Designing a minibinder against a DksA C4-type domain

A tyrosine sits in a loop of the target, just after an arginine and a leucine. That loop, some strand residues and another short loop make up the site considered here. The target is a DksA C4-type domain-containing protein from Actinomycetota, and the binder is a helical miniprotein of 73 residues. All structures and binding changes described here are computed, and none is measured in the lab.

Target sequence: MDDPFDHIRARFSRLYEPYISIGKGWYPLLLELDAELTTIDPDLRYAQIKEKWGELRVYTTSDIDVVRAAIHRAEAKSRITCESCGAAGSMCKRGSWYRTLCESCAAESNYVPHQAR

Starting binder: GPEYAEKLYEEFKKEIKKLIRELEEDPDIDPSPYIRAYVAIYEKAEEHVAGNPELFRELKKMLKELKELIERA

Predicted starting complex, target first:
């Protein structure tokens, strides 16, 4: 899988595997977050970047509040951005699987809208 | 020296066990402080405990368990 994340993988802590497995629809979210974090804390190291319960999750070794706030904004944006294509989306479910998807991507993969509380 | 490595081993062992218990008690807890603790302990153990390979190997087993719990949170 070719993705634009070589520089992000190079910023992982050496104690964490630099696995990044998110859909192309979230690539701009992650790239924009990384650019912002580089300005805030150029020594920042990533620990985990993943999808969980249909949301982007980014964890780092930083304890700086401005870093945490930037991450929270990107994660919040992922809750309304289709992971597959990047269009406006919402939480969807297929069996026990959760993803944030737009209507057309959800239909193509047999996900249905889910009212998360 | 060697007694310093043994002292740090005992301190890190206690700390790792405490962190594991906290993660087991609340699997939805924010993992961020645990990630930082894991990295800090691992790096200090490499610097100060790795001269005793048996003790370091034991810490790495415990650190692996901690890391797995952190990743589930």
């Amino acid at each position: 899988m070719d993705d634009p994340f070589d520089h992000i993988r190079a910023r992982f802590s050496r104690l964490y595997e630099p696995y990044i497995s998110i859909g192309k629809g979230w690539y701009p979210l992650l790239l924009e977050l990384d650019a912002e974090l580089t300005t805030i804390d150029p020594d920042l190291r990533y620990a985990q970047i993943k999808e969980k319960w249909g949301e982007l999750r980014v964890y780092t070794t930083s304890d700086i509040d401005v870093v945490r706030a930037a991450i929270h904004r990107a994660e919040a944006k992922s809750r309304i951005t289709c992971e597959s294509c990047g269009a406006a989306g919402s939480m969807c479910k297929r069996g026990s699987w959760y993803r944030t998807l737009c209507e057309s991507c959800a239909a193509e993969s047999n996900y249905v809208p889910h009212q998360a509380r | 020296g060697p007694e310093y490595a043994e002292k740090l081993y005992e301190e890190f062992k206690k700390e790792i066990k405490k962190l594991i218990r906290e993660l087991e008690e609340d699997p939805d807890i924010d993992p961020s402080p645990y990630i930082r603790a894991y990295v800090a302990i691992y790096e200090k153990a490499e610097e100060h405990v790795a001269g005793n390979p048996e003790l370091f190997r034991e810490l790495k087993k415990m650190l692996k368990e901690l890391k797995e719990l952190i990743e589930r949170a």

At the start, the binder's second helix lays P31, I35, Y38, V39 and Y42 across a surface formed by target L15, Y16, A47 and Y59. On the same helix, R36 reaches target T61, S62 and D63, and E46 forms a salt bridge with target R14. On the third helix, K67 meets target L15 and Y16, while the backbone of the binder's last three residues hydrogen bonds to target K50 and K52. Every mutation is in the binder, and each design is built from, and compared with, the best design so far.

Q: Do I35->D and E47->K together favour or disfavour predicted binding to the target?

A: They favour it in the model. I35 lies against target Y16, A47 and Y59. Aspartate gives up Y59, keeps the others and adds hydrogen bonds to Y16 and Q48, while binder R36 gains a salt bridge with target D63. Position 47 has no lasting target contact with either side chain. Polar partners for the aspartate are a plausible source of the gain, though the mutations are not tested apart. Both are carried forward.

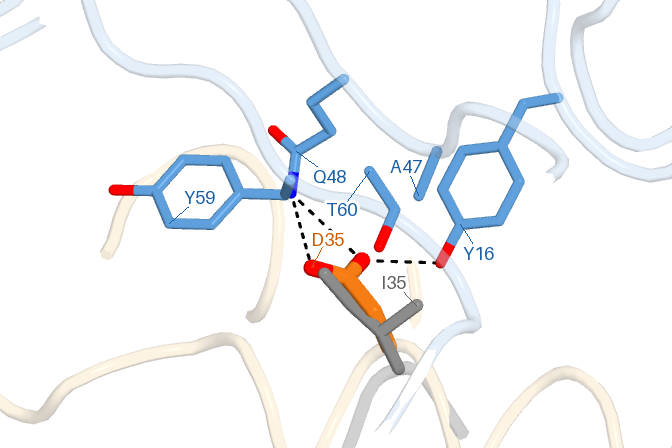
I35->D beside target Y16, A47, Q48, Y59 and T60, with the old side chain gray, the new one orange and target residues blue. Only one of the repeated predictions is pictured each time, with dashes for its possible hydrogen bonds; some don't hold up in repeat predictions, and the text doesn't count them.

Q: With D30->K and K67->L, is modelled binding tightened or loosened?

A: Greatly loosened, by the look of it, and the binder can no longer be placed reliably. D30 only grazes target Y59, but K67 rests against target Y16 and hydrogen bonds to the backbone of L15. Leucine cannot supply that side-chain bond, which may be the trouble, although D30->K could share the blame.

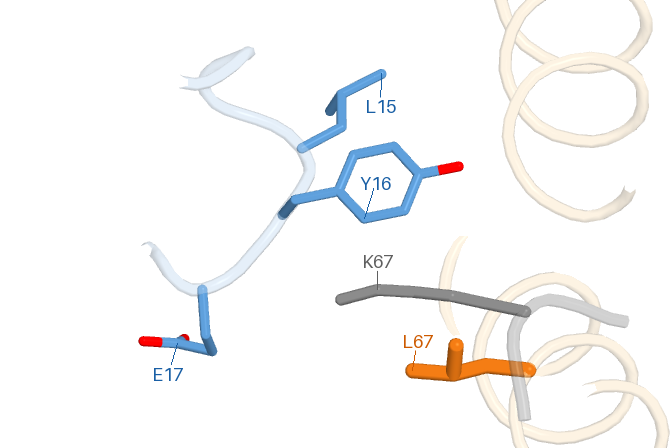
K67->L laid onto the earlier design's pose, near target L15, Y16 and E17.

Q: Is predicted binding worse or better with E46->I?

A: Far worse. Isoleucine has no charge to continue the salt bridge between E46 and target R14, and the model finds no convincing arrangement of the complex. This suggests that the charge pair helps hold the second helix in place.

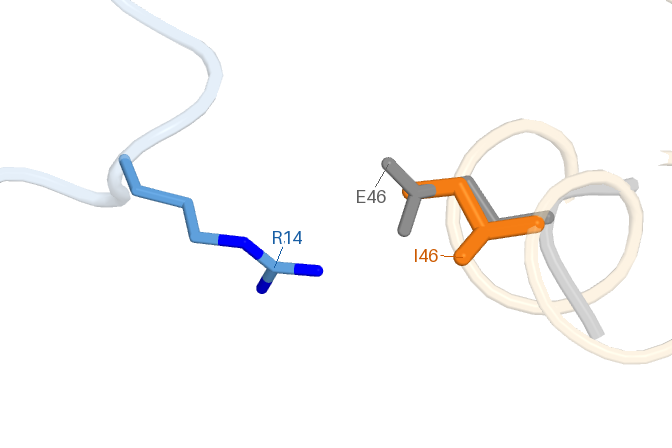
E46->I near target R14.

Q: Is Y38->L likely to make the binder stickier toward the target?

A: No, it is predicted to be much less sticky. Leucine still touches target Y16, as the tyrosine does, though binder E71 loses its contact with target Q48. So small a change in contacts hardly explains the drop. Perhaps the broad aromatic ring fills this space in a way leucine cannot.

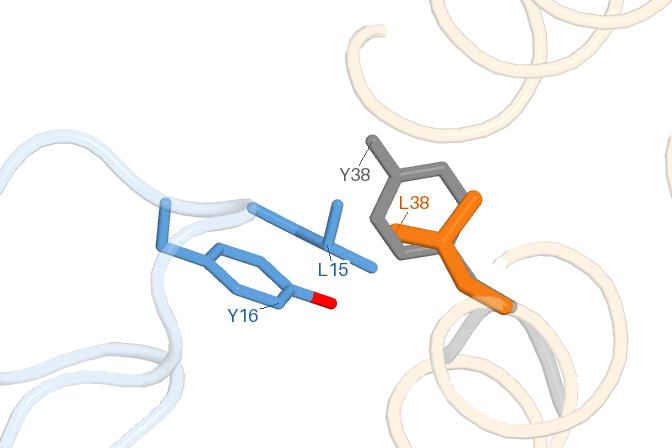
Y38->L beside target L15 and Y16.

Q: Could you tell me whether R36->H improves the computed affinity?

A: No, computed affinity drops. R36 lies along target T61 and D63 and forms a salt bridge with D63, despite the like charge of target R68 nearby. Histidine replaces all this with a hydrogen bond to the T61 backbone. Being shorter and mostly uncharged, it probably suits this acidic loop less well.

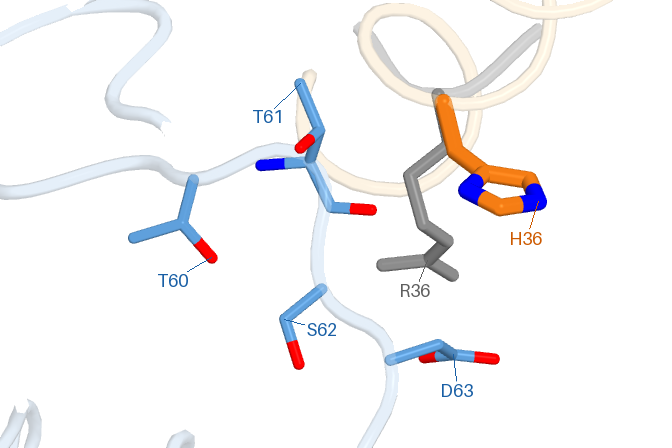
R36->H beside target T60, T61, S62 and D63.

Q: Does E46->D favour or disfavour binding in the model?

A: It strongly disfavours predicted binding. Aspartate still forms the salt bridge with target R14, so the contacts do not account for the loss. Taken with the isoleucine result, it hints that glutamate's reach matters as well as its charge. Aspartate is also a poorer helix former.

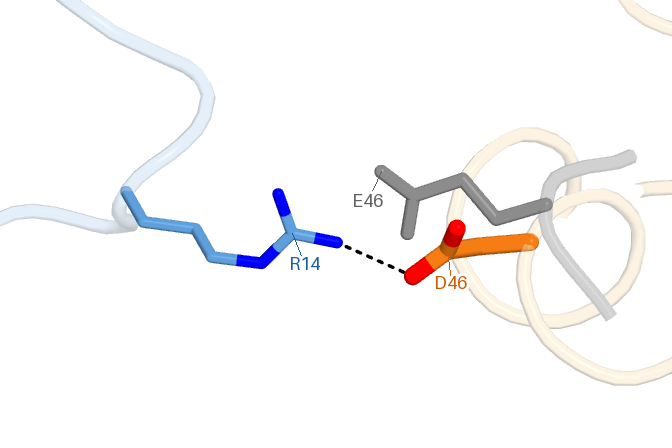
E46->D beside target R14.

Q: With A73->D, is the predicted hold on the target tightened or loosened?

A: Loosened, it appears. The backbone of A73 hydrogen bonds to target K52, whereas aspartate only brushes K50 and K52. The backbone bonds from binder E71 to target K50 and binder R72 to target K52 also vanish, as does the bond from binder K67 to target L15. A new salt bridge from binder E43 to target R45 and a contact from E71 to target Y16 evidently do not compensate. An acid near lysines sounds attractive, but here it seems to dislodge the tail.

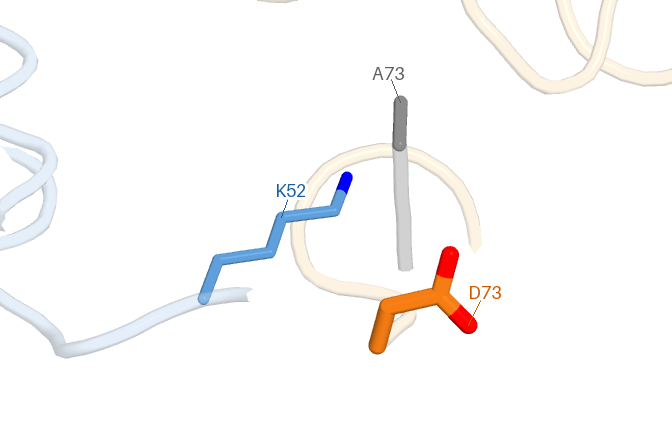
A73->D near target K52, with the old binder laid onto the new pose.

Q: Is modelled binding worse or better with R36->K and E71->D?

A: Much worse in the model, which leaves the binder's position uncertain. Both mutations preserve charge. However, lysine lacks the flat guanidinium group that R36 offers to target T61 and D63, and aspartate has less reach than E71, which touches target Q48. Either change, or both, could be responsible.

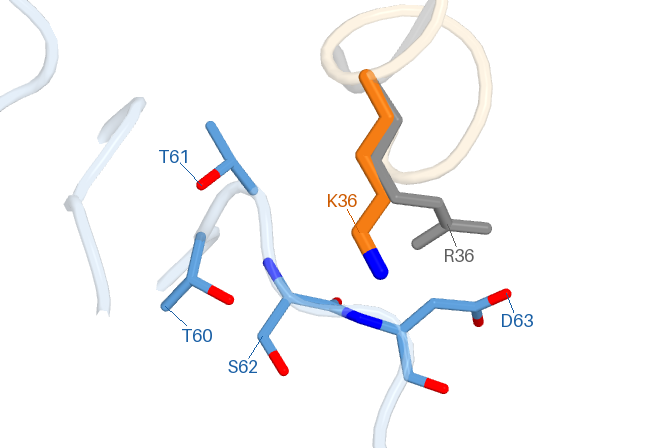
R36->K laid onto the earlier design's pose, near target T60, T61, S62 and D63.

Q: Is Y42->A likely to make the binder stickier?

A: No, it is expected to be far less sticky, and no dependable bound structure emerges. Y42 covers target L15. Alanine removes the whole ring, presumably leaving that hydrophobic side chain poorly covered.

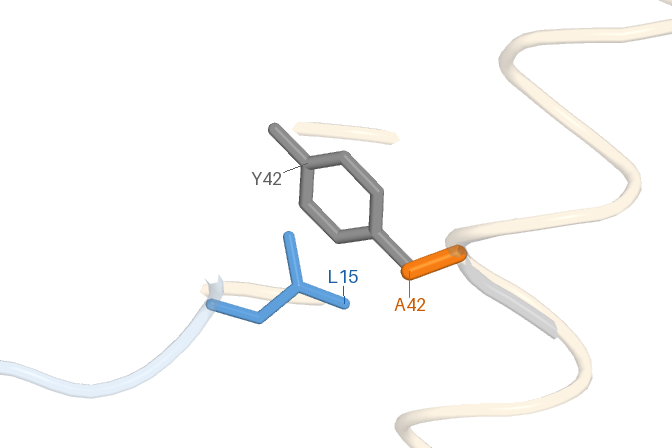
Y42->A laid onto the earlier design's pose, near target L15.

Q: Would you say that I70->A with E71->D improves the predicted affinity?

A: No, predicted affinity falls sharply. I70 lightly touches target Q48 and K50, and alanine keeps only the faint Q48 contact. D71 retains the backbone hydrogen bond to target K50 but no longer rests against Q48. Binder R36 also loses its salt bridge with target D63, and binder K67 its bond to the target L15 backbone. Shortening these neighbours may unsettle the wider interface, but their effects cannot be separated.

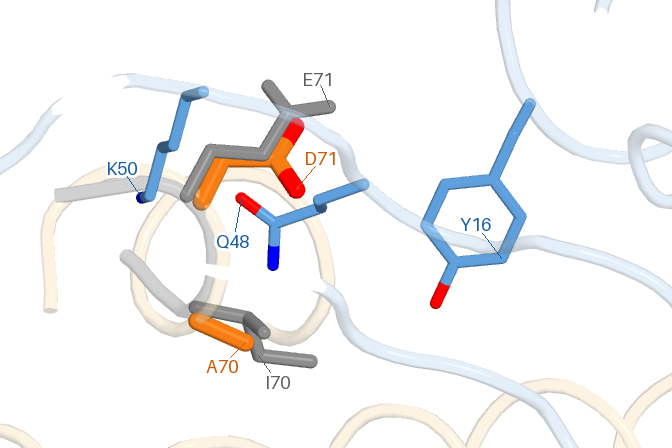
I70->A and E71->D near target Y16, Q48 and K50.

Q: Do D30->S and Y42->S favour or disfavour computed binding?

A: They disfavour it heavily, and the model cannot settle on a complex. D30 has only a glancing contact with target Y59, while Y42 lies against target L15. Since removing that ring is already damaging with alanine, the small, polar serine at 42 is the likelier cause. D30->S is not tested alone.

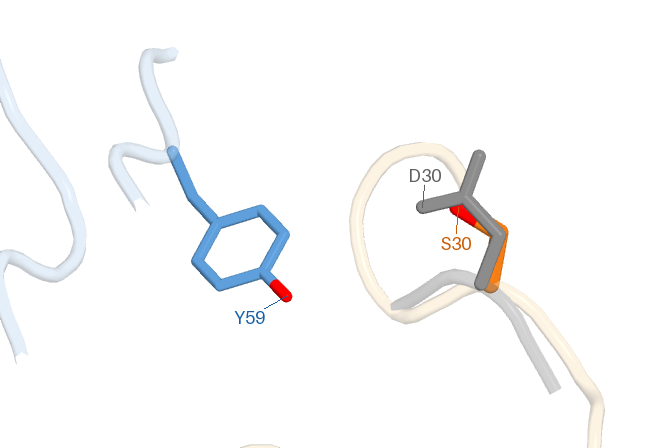
D30->S laid onto the earlier design's pose, near target Y59.

Q: With Y42->K, is binding expected to tighten or loosen?

A: It is expected to loosen a great deal, again with no trustworthy placement. Lysine is long, but it offers target L15 no flat surface and may bring positive charge close to target R14. All three replacements at 42 are consistent with a need for a bulky, largely nonpolar side chain.

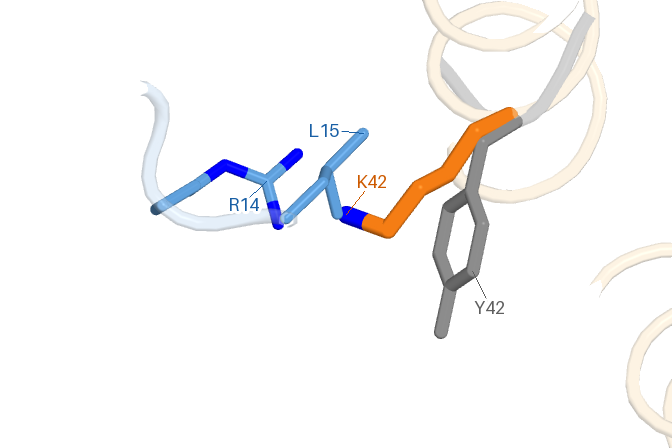
Y42->K laid onto the earlier design's pose, near target R14 and L15.

Q: Is predicted binding worse or better with V39->I and E71->L?

A: Better. V39 touches target L15, and the slightly larger isoleucine reaches Y16 as well. L71 keeps glutamate's contact with target Q48 and its backbone bond to K50, and it too now meets Y16. Extra nonpolar surface around that tyrosine probably explains the gain, though neither mutation can take the credit alone. Both stay in the best design so far, where binder R36 still touches target D63 but without the salt bridge.

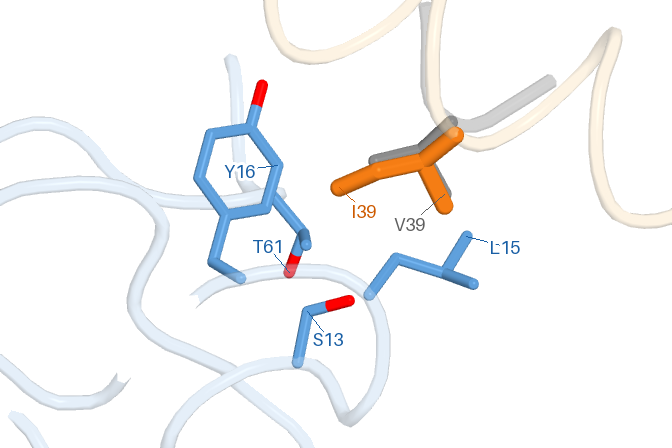
V39->I among target S13, L15, Y16 and T61.

Q: Are D35->Y and R36->V likely to make the binder stickier?

A: No, the prediction is much less sticky. Y35 lies against target Y16, A47, Q48 and Y59 and still hydrogen bonds to Q48, but its bond to Y16 now involves backbone. V36 touches target T61 and S62 and loses arginine's contact with D63. The ring may crowd the site, or valine may be too short, as histidine seems to be. Touching more of the target does not guarantee a better design.

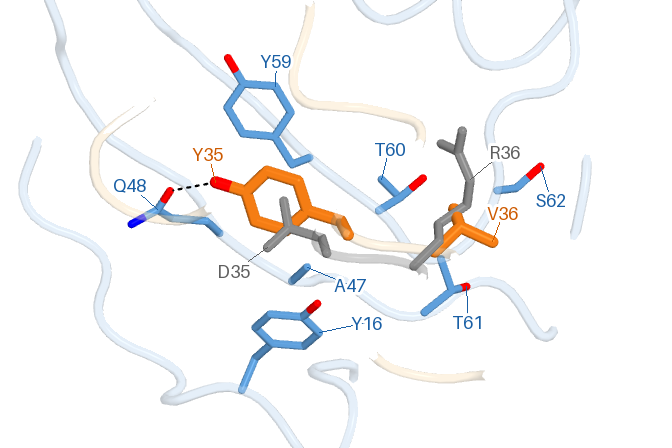
D35->Y and R36->V among target Y16, A47, Q48, Y59, T60, T61 and S62.

Q: Can you tell me whether S32->G improves the modelled affinity?

A: Yes, modelled affinity improves. Serine and glycine both only skim target Y59, so the local contacts say little. Binder D35 does gain a close contact with target Q48, which suggests that removing the side chain lets the helix settle a little differently. The mutation is carried forward.

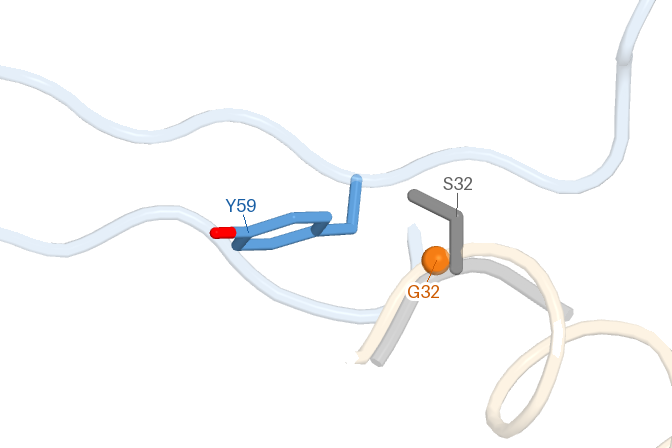
S32->G near target Y59.

Q: Does I39->D favour or disfavour predicted binding?

A: It strongly disfavours it, and the predicted complex becomes unreliable. I39 sits against target L15 and Y16, where a carboxylate would probably shed water without finding a good partner. The same substitution is part of a gain at 35, but there it hydrogen bonds to target Y16 and Q48.

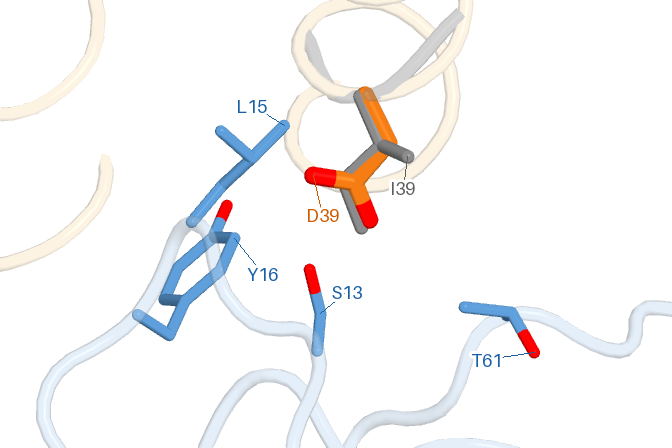
I39->D laid onto the earlier design's pose, near target S13, L15, Y16 and T61.

The best design overall carries S32->G, I35->D, V39->I, E47->K and E71->L. It is predicted to bind far better than the starting design, and its interface is modelled with confidence.

Final binder: GPEYAEKLYEEFKKEIKKLIRELEEDPDIDPGPYDRAYIAIYEKAEKHVAGNPELFRELKKMLKELKELILRA

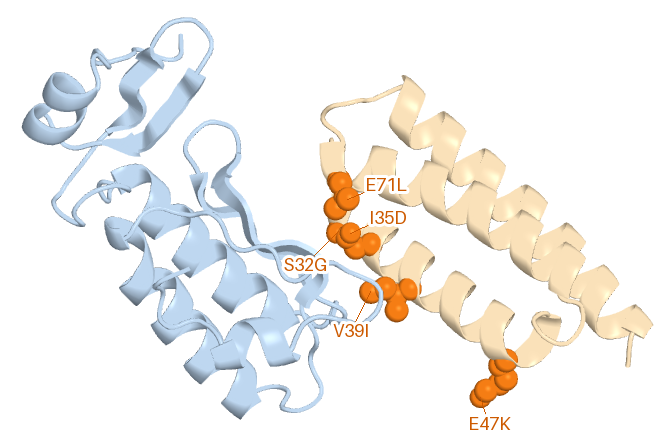
The whole final complex, with the target pale blue, the binder pale orange and side chains that differ from the start as orange spheres.

What does this target want from a binder? The predictions favour close, largely nonpolar cover for target L15 and Y16, supplied by tyrosines at binder positions 38 and 42, isoleucine at 39 and leucine at 71. Beside that patch, they favour aspartate at 35 to hydrogen bond with target Y16 and Q48, and glycine at 32 near target Y59. The support for D35, I39 and L71 comes from paired mutations.

Around the edges, the predictions favour glutamate at 46 for target R14, arginine at 36 for target T61 and D63, and probably lysine at 67 for the target L15 backbone. The binder's tail should keep its backbone bonds to target K50 and K52. The changes to avoid are smaller side chains at 38 and 42, lysine at 42, aspartate at 39 or 73, and shorter side chains at 36, 46 and perhaps 71, even when the charge stays the same.